# Side-chain changes in a minibinder against a MoaF-related domain-containing protein

The target was a MoaF-related domain-containing protein from an uncultured Porphyromonas sp.

Target sequence: MQASDTTLVGKRLYLSFEGNTSVVEYLSHQQLYWFSKDSIHGEKEGRDTYNALHIEPHVFFVNWVERDGTTVSQILDLRERTCQAFITSNVYSVKKNARVTATLCGKITHIEDSVHLLFE

Starting binder sequence: SNKLSQNSMAYQILKQILDDIEYDKKELERKRREAAKGPSEEVLAEIAEIERIIAPLEKKAAGIQEYIARVNSQ

Here is the predicted structure of the unmutated complex.
Amino acid sequence: MQASDTTLVGKRLYLSFEGNTSVVEYLSHQQLYWFSKDSIHGEKEGRDTYNALHIEPHVFFVNWVERDGTTVSQILDLRERTCQAFITSNVYSVKKNARVTATLCGKITHIEDSVHLLFE
Amino acid sequence: SNKLSQNSMAYQILKQILDDIEYDKKELERKRREAAKGPSEEVLAEIAEIERIIAPLEKKAAGIQEYIARVNSQ
């Protein structure tokens, strides 16, 4: 068991979903950087505070809220290299508090582990 | 060739946008019937606001539909 498999901090995860690719880099226990490209929203990026739960030895639940009110929740399995995601976004409609939601099932296609974070 | 899954993000969002458009159009129809019985500045302003809300939603739905058609035709 590699020690790096027990934390997200210092990792950059490459994620692939049908119609979406993204990169998430866990900069610290509180901050991540994300980049996303999809067919609906185009290219976006940001840096946000995230929450994480360590569910199983190789499984994490992560959640963050983006500046535009988009929410992202993911179950990451670092052993099976899967990602289950639930995303919500605001919609301007006559309906009060309208939102759109999506569930996505995808893959962690690559993991980079930052050696400099581990040795600094 | 690939077709987008019915569970893809594009289809999930499209369905919800179309549902929102349908809801907003029903409200617009209700307000137009109200105005036909007795127009007021308030009712006419509400109609205009609902029309302003619907137009961007229809543009978004059309864009998603075009994307789906493009992917499914490859």
């Amino acid at each position: 068991m590699q020690a790096s498999d027990t934390t997200l901090v210092g990792k950059r995860l490459y994620l692939s979903f049908e119609g979406n690719t993204s990169v998430v880099e866990y900069l610290s226990h509180q901050q991540l950087y994300w980049f996303s490209k999809d067919s609906i929203h185009g290219e976006k990026e940001g840096r946000d505070t995230y929450n994480a739960l360590h569910i199983e030895p190789h499984v994490f639940f992560v959640n963050w809220v983006e500046r535009d009110g988009t929410t992202v929740s993911q179950i990451l399995d670092l052993r099976e290299r899967t990602c289950q995601a639930f995303i919500t976004s605001n919609v301007y409609s006559v309906k009060k508090n309208a939102r759109v939601t999506a569930t996505l099932c995808g893959k962690i296609t690559h993991i980079e582990d930052s050696v400099h974070l581990l040795f600094e | 060739s690939n077709k987008l899954s019915q569970n893809s993000m594009a289809y999930q969002i499209l369905k919800q946008i179309l549902d929102d458009i349908e809801y907003d159009k029903k409200e617009l129809e209700r307000k137009r019937r109200e105005a036909a019985k007795g127009p007021s500045e308030e009712v006419l302003a509400e109609i205009a606001e609902i029309e302003r809300i619907i137009a961007p939603l229809e543009k978004k739905a059309a864009g998603i539909q075009e994307y789906i058609a493009r992917v499914n035709s490859q």

All structures, and every call on whether a change helped, hurt or preserved binding, came from computation rather than measurement.

## Trial 1: M9I and V43L

The binder with M9I and V43L was predicted to bind less avidly than the starting design, which stayed the template. M9, in the binder's first helix, had rested against the target's L104, while V43 in the second helix had no lasting target contact. The variant could not be placed reliably. Isoleucine branches near the backbone and may have lacked methionine's flexible reach, though V43L could also have contributed.

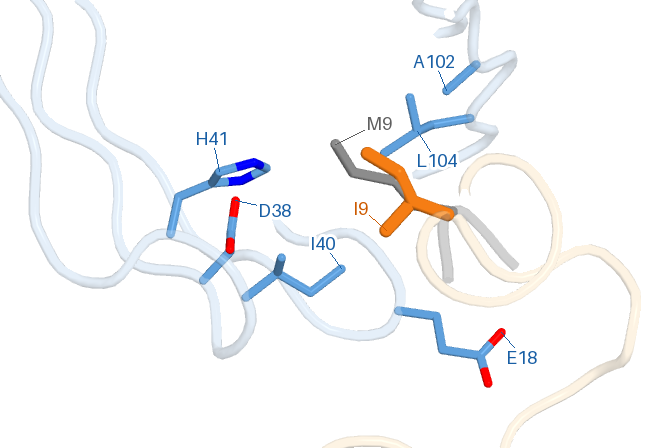
M9I near the target's E18, D38, A102 and L104, with the old side chain gray, the new one orange and target residues blue. The close-ups each come from a single predicted structure, whose polar contacts are dashed; the text goes by what most predictions agree on, which may be fewer bonds.

## Trial 2: L4M and Q16V

Predicted affinity with L4M and Q16V was badly compromised. The binder's L4, in the N-terminal loop, had leaned on the target's E18. Q16, in the first helix, had packed against target V100 and hydrogen-bonded to both the backbone and side chain of T101. No trustworthy complex emerged. Valine's side chain cannot form those bonds, a plausible cause that could not be separated from L4M.

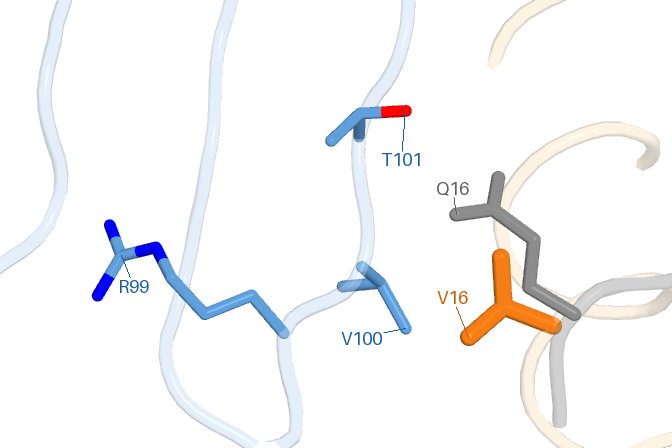
Q16V laid onto the earlier design's pose, beside target R99, V100 and T101.

## Trial 3: K37A and P56G

Carrying K37A and P56G, the binder was expected to attach more firmly, and it became the template. Neither position held a steady target contact before or after, so the interface did not explain the gain. Alanine suits a helix, and removing a proline from the second helix may have eased strain, but neither change was tested alone.

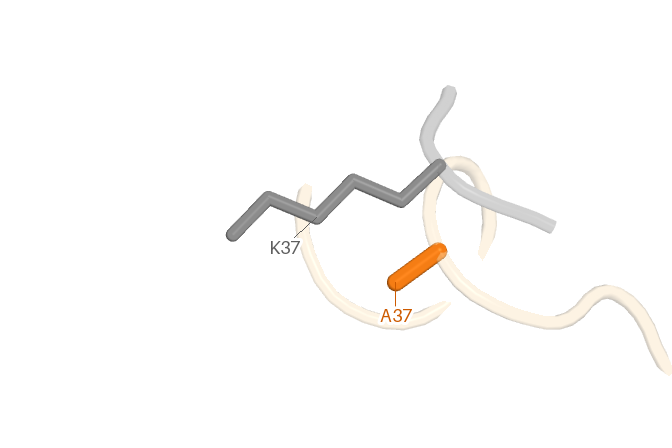
K37A, with no target residue close enough to be drawn.

## Trial 4: I17A and Y67Q

The computed outcome of I17A and Y67Q was a large loss, and both were dropped. The binder's I17 had packed against target V100, a contact the small alanine did not keep. Y67, late in the second helix, had lain against target S39, which glutamine only grazed.

New packing appeared elsewhere (binder M9, A10 and Q16 on target I87, I40 and T101, respectively), while binder D24 stopped packing on S93. The additions apparently did not make up for trimming two large side chains.

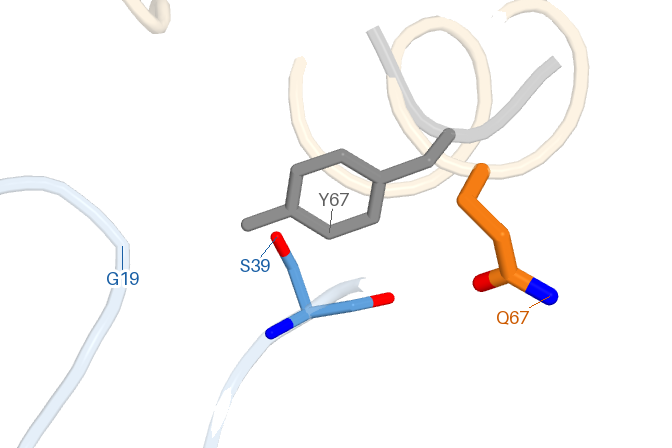
Y67Q beside target G19 and S39.

## Trial 5: D20N and Y23R

D20N and Y23R left a much weaker predicted binder, so the template stood. In the first helix, D20 had formed a salt bridge with target K95, and Y23 had covered V94 and K95. The neutral N20 merely brushed V91, S93 and A98, and R23 hardly reached K95. Binder Y67 picked up target I40, but I17 lost V100.

Asparagine gave up the charge pair with little packing in return, and arginine put a positive charge near a lysine. Either could have mattered.

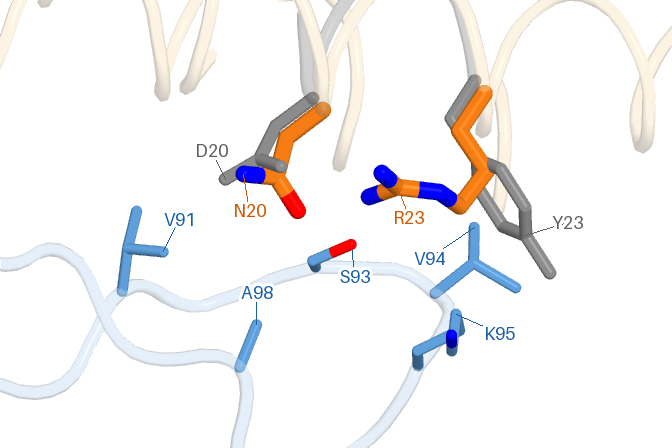
D20N and Y23R with target V91, S93, V94, K95 and A98.

## Trial 6: K3E and L4S

With K3E and L4S, the binder was predicted to bind less avidly than the template, and neither was kept. Both sat in the N-terminal loop near target E18. K3 had just skimmed that residue, whereas E3 made no steady contact. S4 replaced leucine's packing with a hydrogen bond to E18. An exposed hydrogen bond competes with water and may have been a poor trade, and the new negative charge may have been unwelcome near a glutamate.

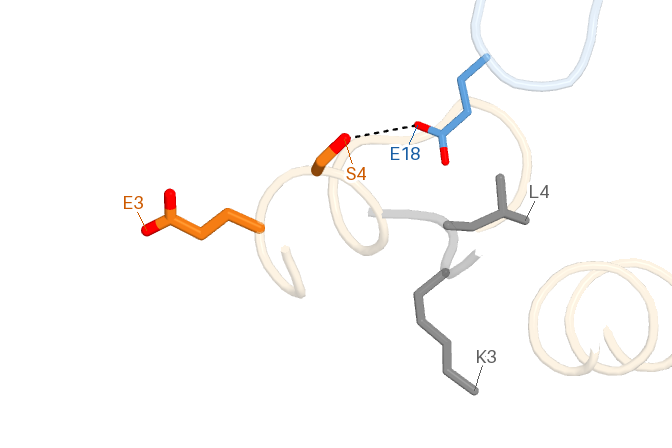
L4S and K3E near target E18, with the old binder laid onto the new pose.

## Trial 7: D24W and E49I

Modelled affinity fell sharply with D24W and E49I, which were discarded. The binder's D24 had hydrogen-bonded to target S93 and the backbone of V94, packing against both. E49, in the second helix, had hydrogen-bonded to Y92.

The variant adopted a different pose, with W24 on target R12 and Y33, and I49 on F35. Replacing two carboxylates with hydrophobic groups probably removed polar anchors that had helped specify the original site.

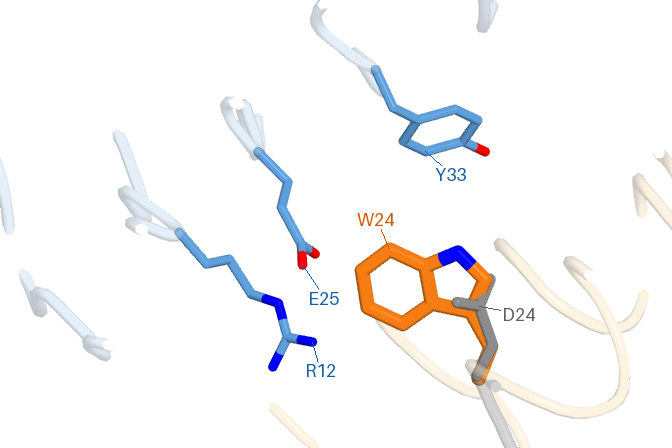
D24W near target R12, E25 and Y33, with the old binder laid onto the new pose.

## Trial 8: I50L and I64K

Carrying I50L and I64K, both in the second helix, the binder was expected to hold far less firmly, so the template remained. L50 still packed on target V94, as isoleucine had, but K64 lost the contact with target I40. Binder M9 gained I87 and A102, Q16 gained packing on T101, and I17 lost V100. A charged lysine is a poor partner for isoleucine, which made I64K the more obvious suspect without clearing I50L.

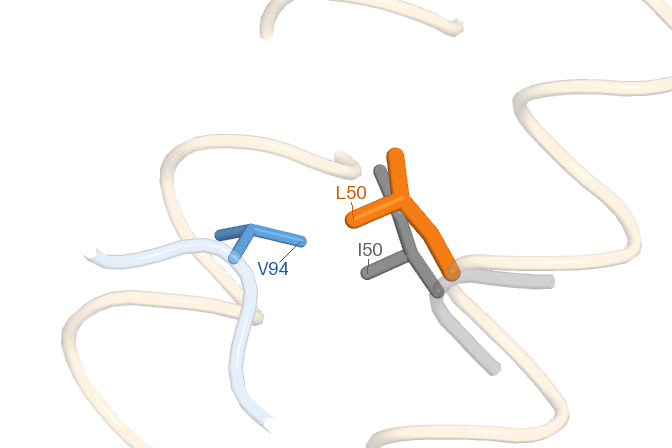
I50L beside target V94.

## Trial 9: Q12R and Y23R

The predicted result of Q12R and Y23R was a severe loss, and neither went forward. The binder's Q12 had packed on target A102 and hydrogen-bonded to the backbone of T103, while Y23 had lain over V94 and K95. The variant had no dependable pose. Arginine is longer than glutamine and cannot accept hydrogen bonds, so it may have fitted this strand poorly. Y23R had also appeared in an earlier weakened variant, leaving the cause uncertain.

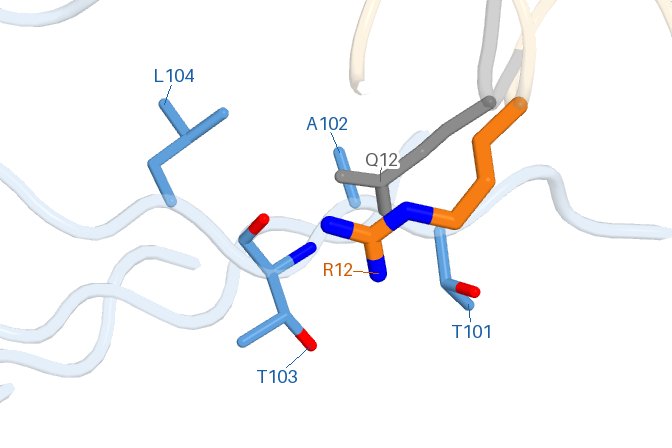
Q12R laid onto the earlier design's pose, along target T101, A102, T103 and L104.

## Trial 10: I17S and I53P

I17S and I53P made for a far weaker binder in the prediction and were set aside. Binder I17 had contacted target V100, and I53 had packed against Y92 and S93. No convincing placement was found. Serine offers little hydrophobic surface, and proline lacks the backbone NH that a helix needs, so both the interface and the second helix may have suffered.

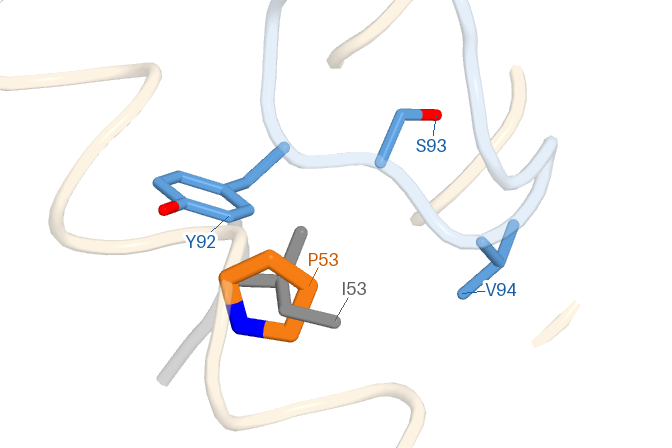
I53P beside target Y92, S93 and V94.

## Trial 11: I53V and L57H

The binder with I53V and L57H was computed to bind less avidly than the template, which was retained. Position 53 moved from target Y92 and S93 to V94 and K95. L57 had only grazed V91, Y92 and S93, whereas H57 packed along S93, V94 and K95 and hydrogen-bonded to the V94 backbone.

The target's K95 switched its salt bridge from binder D20 to D24. Binder I13 gained Y92 and K60 bonded to the V91 backbone, but L4 lost E18 and I17 lost V100. This suggested a shifted fit in which the new contacts did not repay those lost.

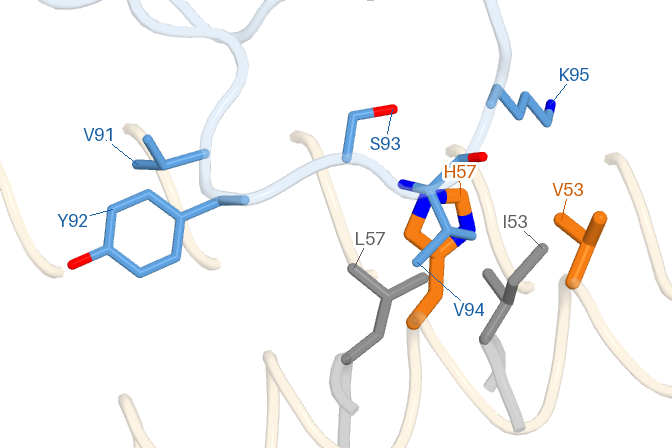
L57H and I53V along the target stretch from V91 to K95.

## Trial 12: S5R and I50L

Predicted affinity was heavily compromised by S5R and I50L, and both were dropped. Binder S5 had hydrogen-bonded to target E18 through its backbone, and I50 had packed on V94. The complex could not be modelled with confidence. Arginine might seem a natural partner for glutamate, but the original bond had needed no side-chain charge, and extra bulk may have disturbed the loop. I50L, again paired with another change, also remained a suspect.

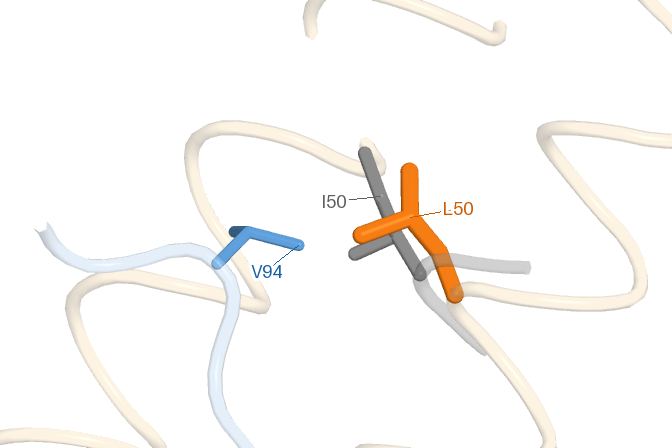
I50L with target V94.

## Trial 13: Q16S and I17V

Carrying Q16S and I17V, the binder was expected to attach much less firmly, leaving the template in place. These neighbors had both packed on target V100, with Q16 also bonding to T101. The variant yielded no reliable pose. Serine stays polar and valine stays hydrophobic, but both are shorter than what they replaced and may not have reached the strand.

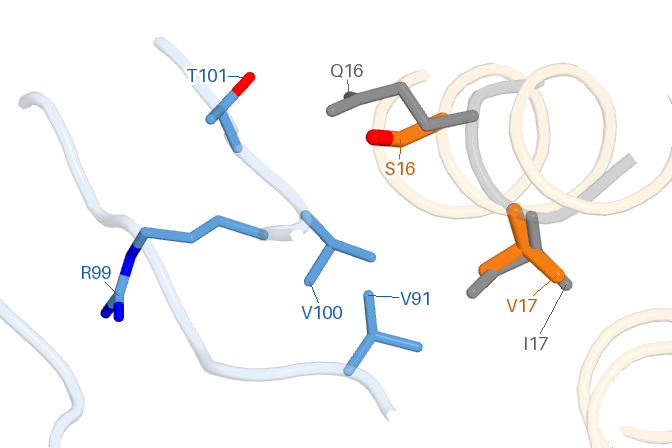
Q16S and I17V near target V91, R99, V100 and T101.

## Trial 14: Q16S and E27Y

The modelled effect of Q16S and E27Y was a large loss, and neither was kept. Binder E27 had rested on target V94, and Q16 had engaged V100 and T101. The binder's position was again uncertain. Tyrosine may have crowded V94, but Q16S had now given the same result with two different partners, hinting that glutamine's length and amide mattered.

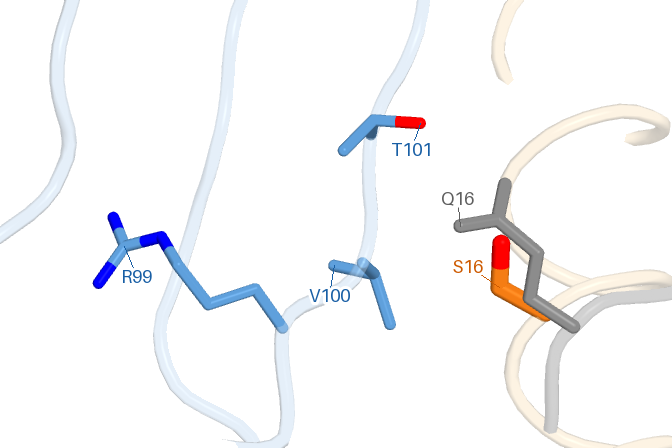
Q16S beside target R99, V100 and T101.

## Trial 15: Q16M and D24M

Q16M and D24M left a much poorer predicted binder and were discarded. Binder Q16 had hydrogen-bonded to target T101, and D24 to S93 and the V94 backbone. No credible arrangement emerged. Methionine roughly matches glutamine's length but cannot reproduce the hydrogen bonding of an amide or a carboxylate, so the first helix probably lost two anchors at once.

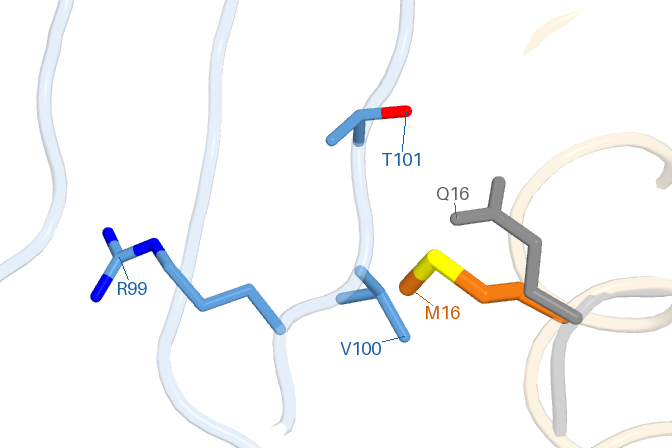
Q16M laid onto the earlier design's pose, near target R99, V100 and T101.

## Trial 16: Q6K and D20L

The binder with Q6K and D20L was predicted to bind far more avidly, and it became the template. Binder position 6 had no steady target contact either way. L20 gave up the salt bridge with target K95 and instead packed against V91, K95 and A98, while binder Y23 lost its contact with V94.

Valine, alanine and the hydrocarbon stem of lysine together offer a nonpolar patch. Leucine plausibly filled it better than aspartate, or than the asparagine tried earlier. That made D20L the likelier source of the gain, although Q6K was not tested separately.

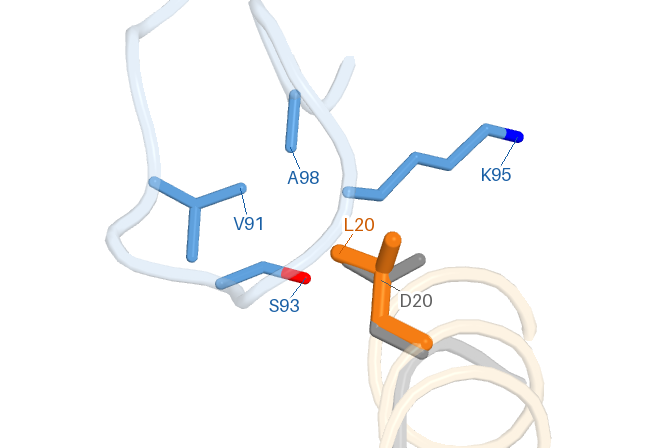
D20L among target V91, S93, K95 and A98.

## Trial 17: L4I and D24Y

Computed affinity dropped steeply with L4I and D24Y, so the new template stood. Binder L4 had packed on target E18, and D24 had bonded to S93 and the V94 backbone. The variant could not be positioned with any certainty. L4I was chemically mild, though not necessarily harmless. Tyrosine's hydroxyl sits at the far end of a bulky ring and probably could not stand in for the compact carboxylate.

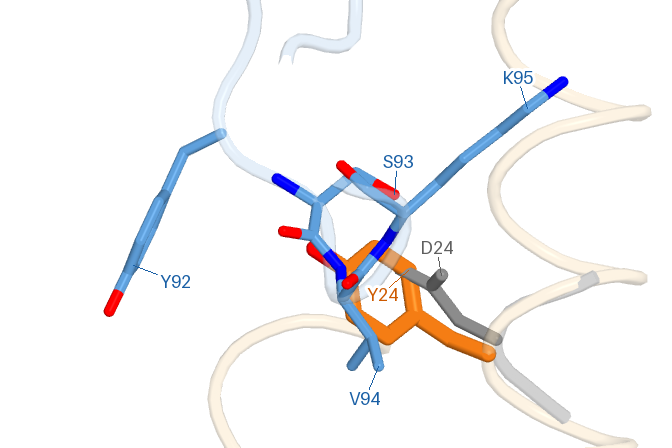
D24Y laid onto the earlier design's pose, beside target Y92, S93, V94 and K95.

## Trial 18: M9L and L57I

Carrying M9L and L57I, the binder was expected to attach far less firmly, and both were dropped. Position 9 exchanged target L104 for D38, while I57 packed on V91 and S93, which leucine had only skimmed. Binder S5 gained a hydrogen bond to E18, S8 packed on E18, and I13 reached V100. Trading a hydrophobic partner for a charged one at position 9 may have been costly, but the contacts did not readily explain so large a loss.

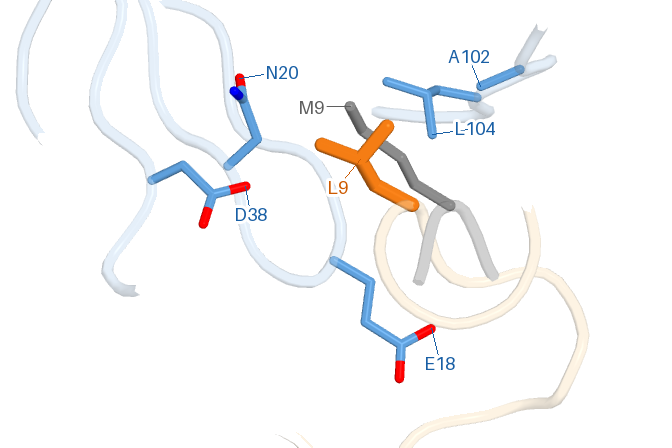
M9L near target E18, N20, D38, A102 and L104.

## Trial 19: D24L and Y67T

The predicted outcome of D24L and Y67T was a major loss, and the template was unchanged. Binder D24 had bonded to target S93 and V94, and Y67 had covered S39 and I40. No reliable pose was obtained. Leucine resembles aspartate in shape but its side chain cannot hydrogen-bond, and threonine has far less surface than tyrosine, so either change could have loosened the fit.

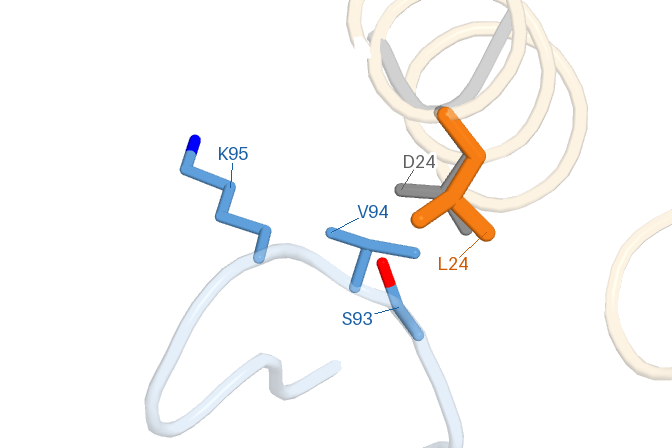
D24L laid onto the earlier design's pose, beside target S93, V94 and K95.

## The final design and what the target wants

The best design came from trial 16 and carried Q6K, D20L, K37A and P56G. Its interface was modelled confidently, and it was predicted to bind far better than the starting design.

Final sequence: SNKLSKNSMAYQILKQILDLIEYDKKELERKRREAAAGPSEEVLAEIAEIERIIAGLEKKAAGIQEYIARVNSQ

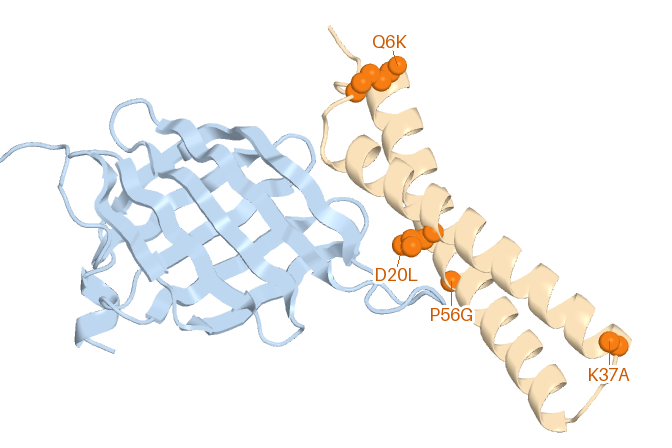
The whole final complex, with the target pale blue, the binder pale orange and side chains that differ from the start as orange spheres.

The predictions favored a first helix with precisely placed polar anchors: glutamine at binder positions 12 and 16 along the target's V100 to T103 strand, and aspartate at 24 against S93 and V94. Every variant that replaced Q16 or D24 fared much worse, though always alongside a second change. Between those two, they favored leucine at 20, against target V91, K95 and A98, over a salt bridge.

Around these, the favored design kept binder L4 and S5 at target E18, M9 on L104, Y23 on K95 and E27 on V94. Its second helix supplied E49 to bond with Y92, I50 and I53 to pack on the Y92 to V94 loop, and I64 and Y67 to cover S39 and I40. Isoleucine at 17 was also preferred to smaller residues, although it had no steady target contact in the final model.

The predictions argued against swapping the polar anchors for hydrophobic groups, shortening the packing residues, placing positive charges at 12, 23 or 64, and putting proline in the second helix. Even conservative swaps often accompanied losses, and extra contacts alone did not signal better predicted binding.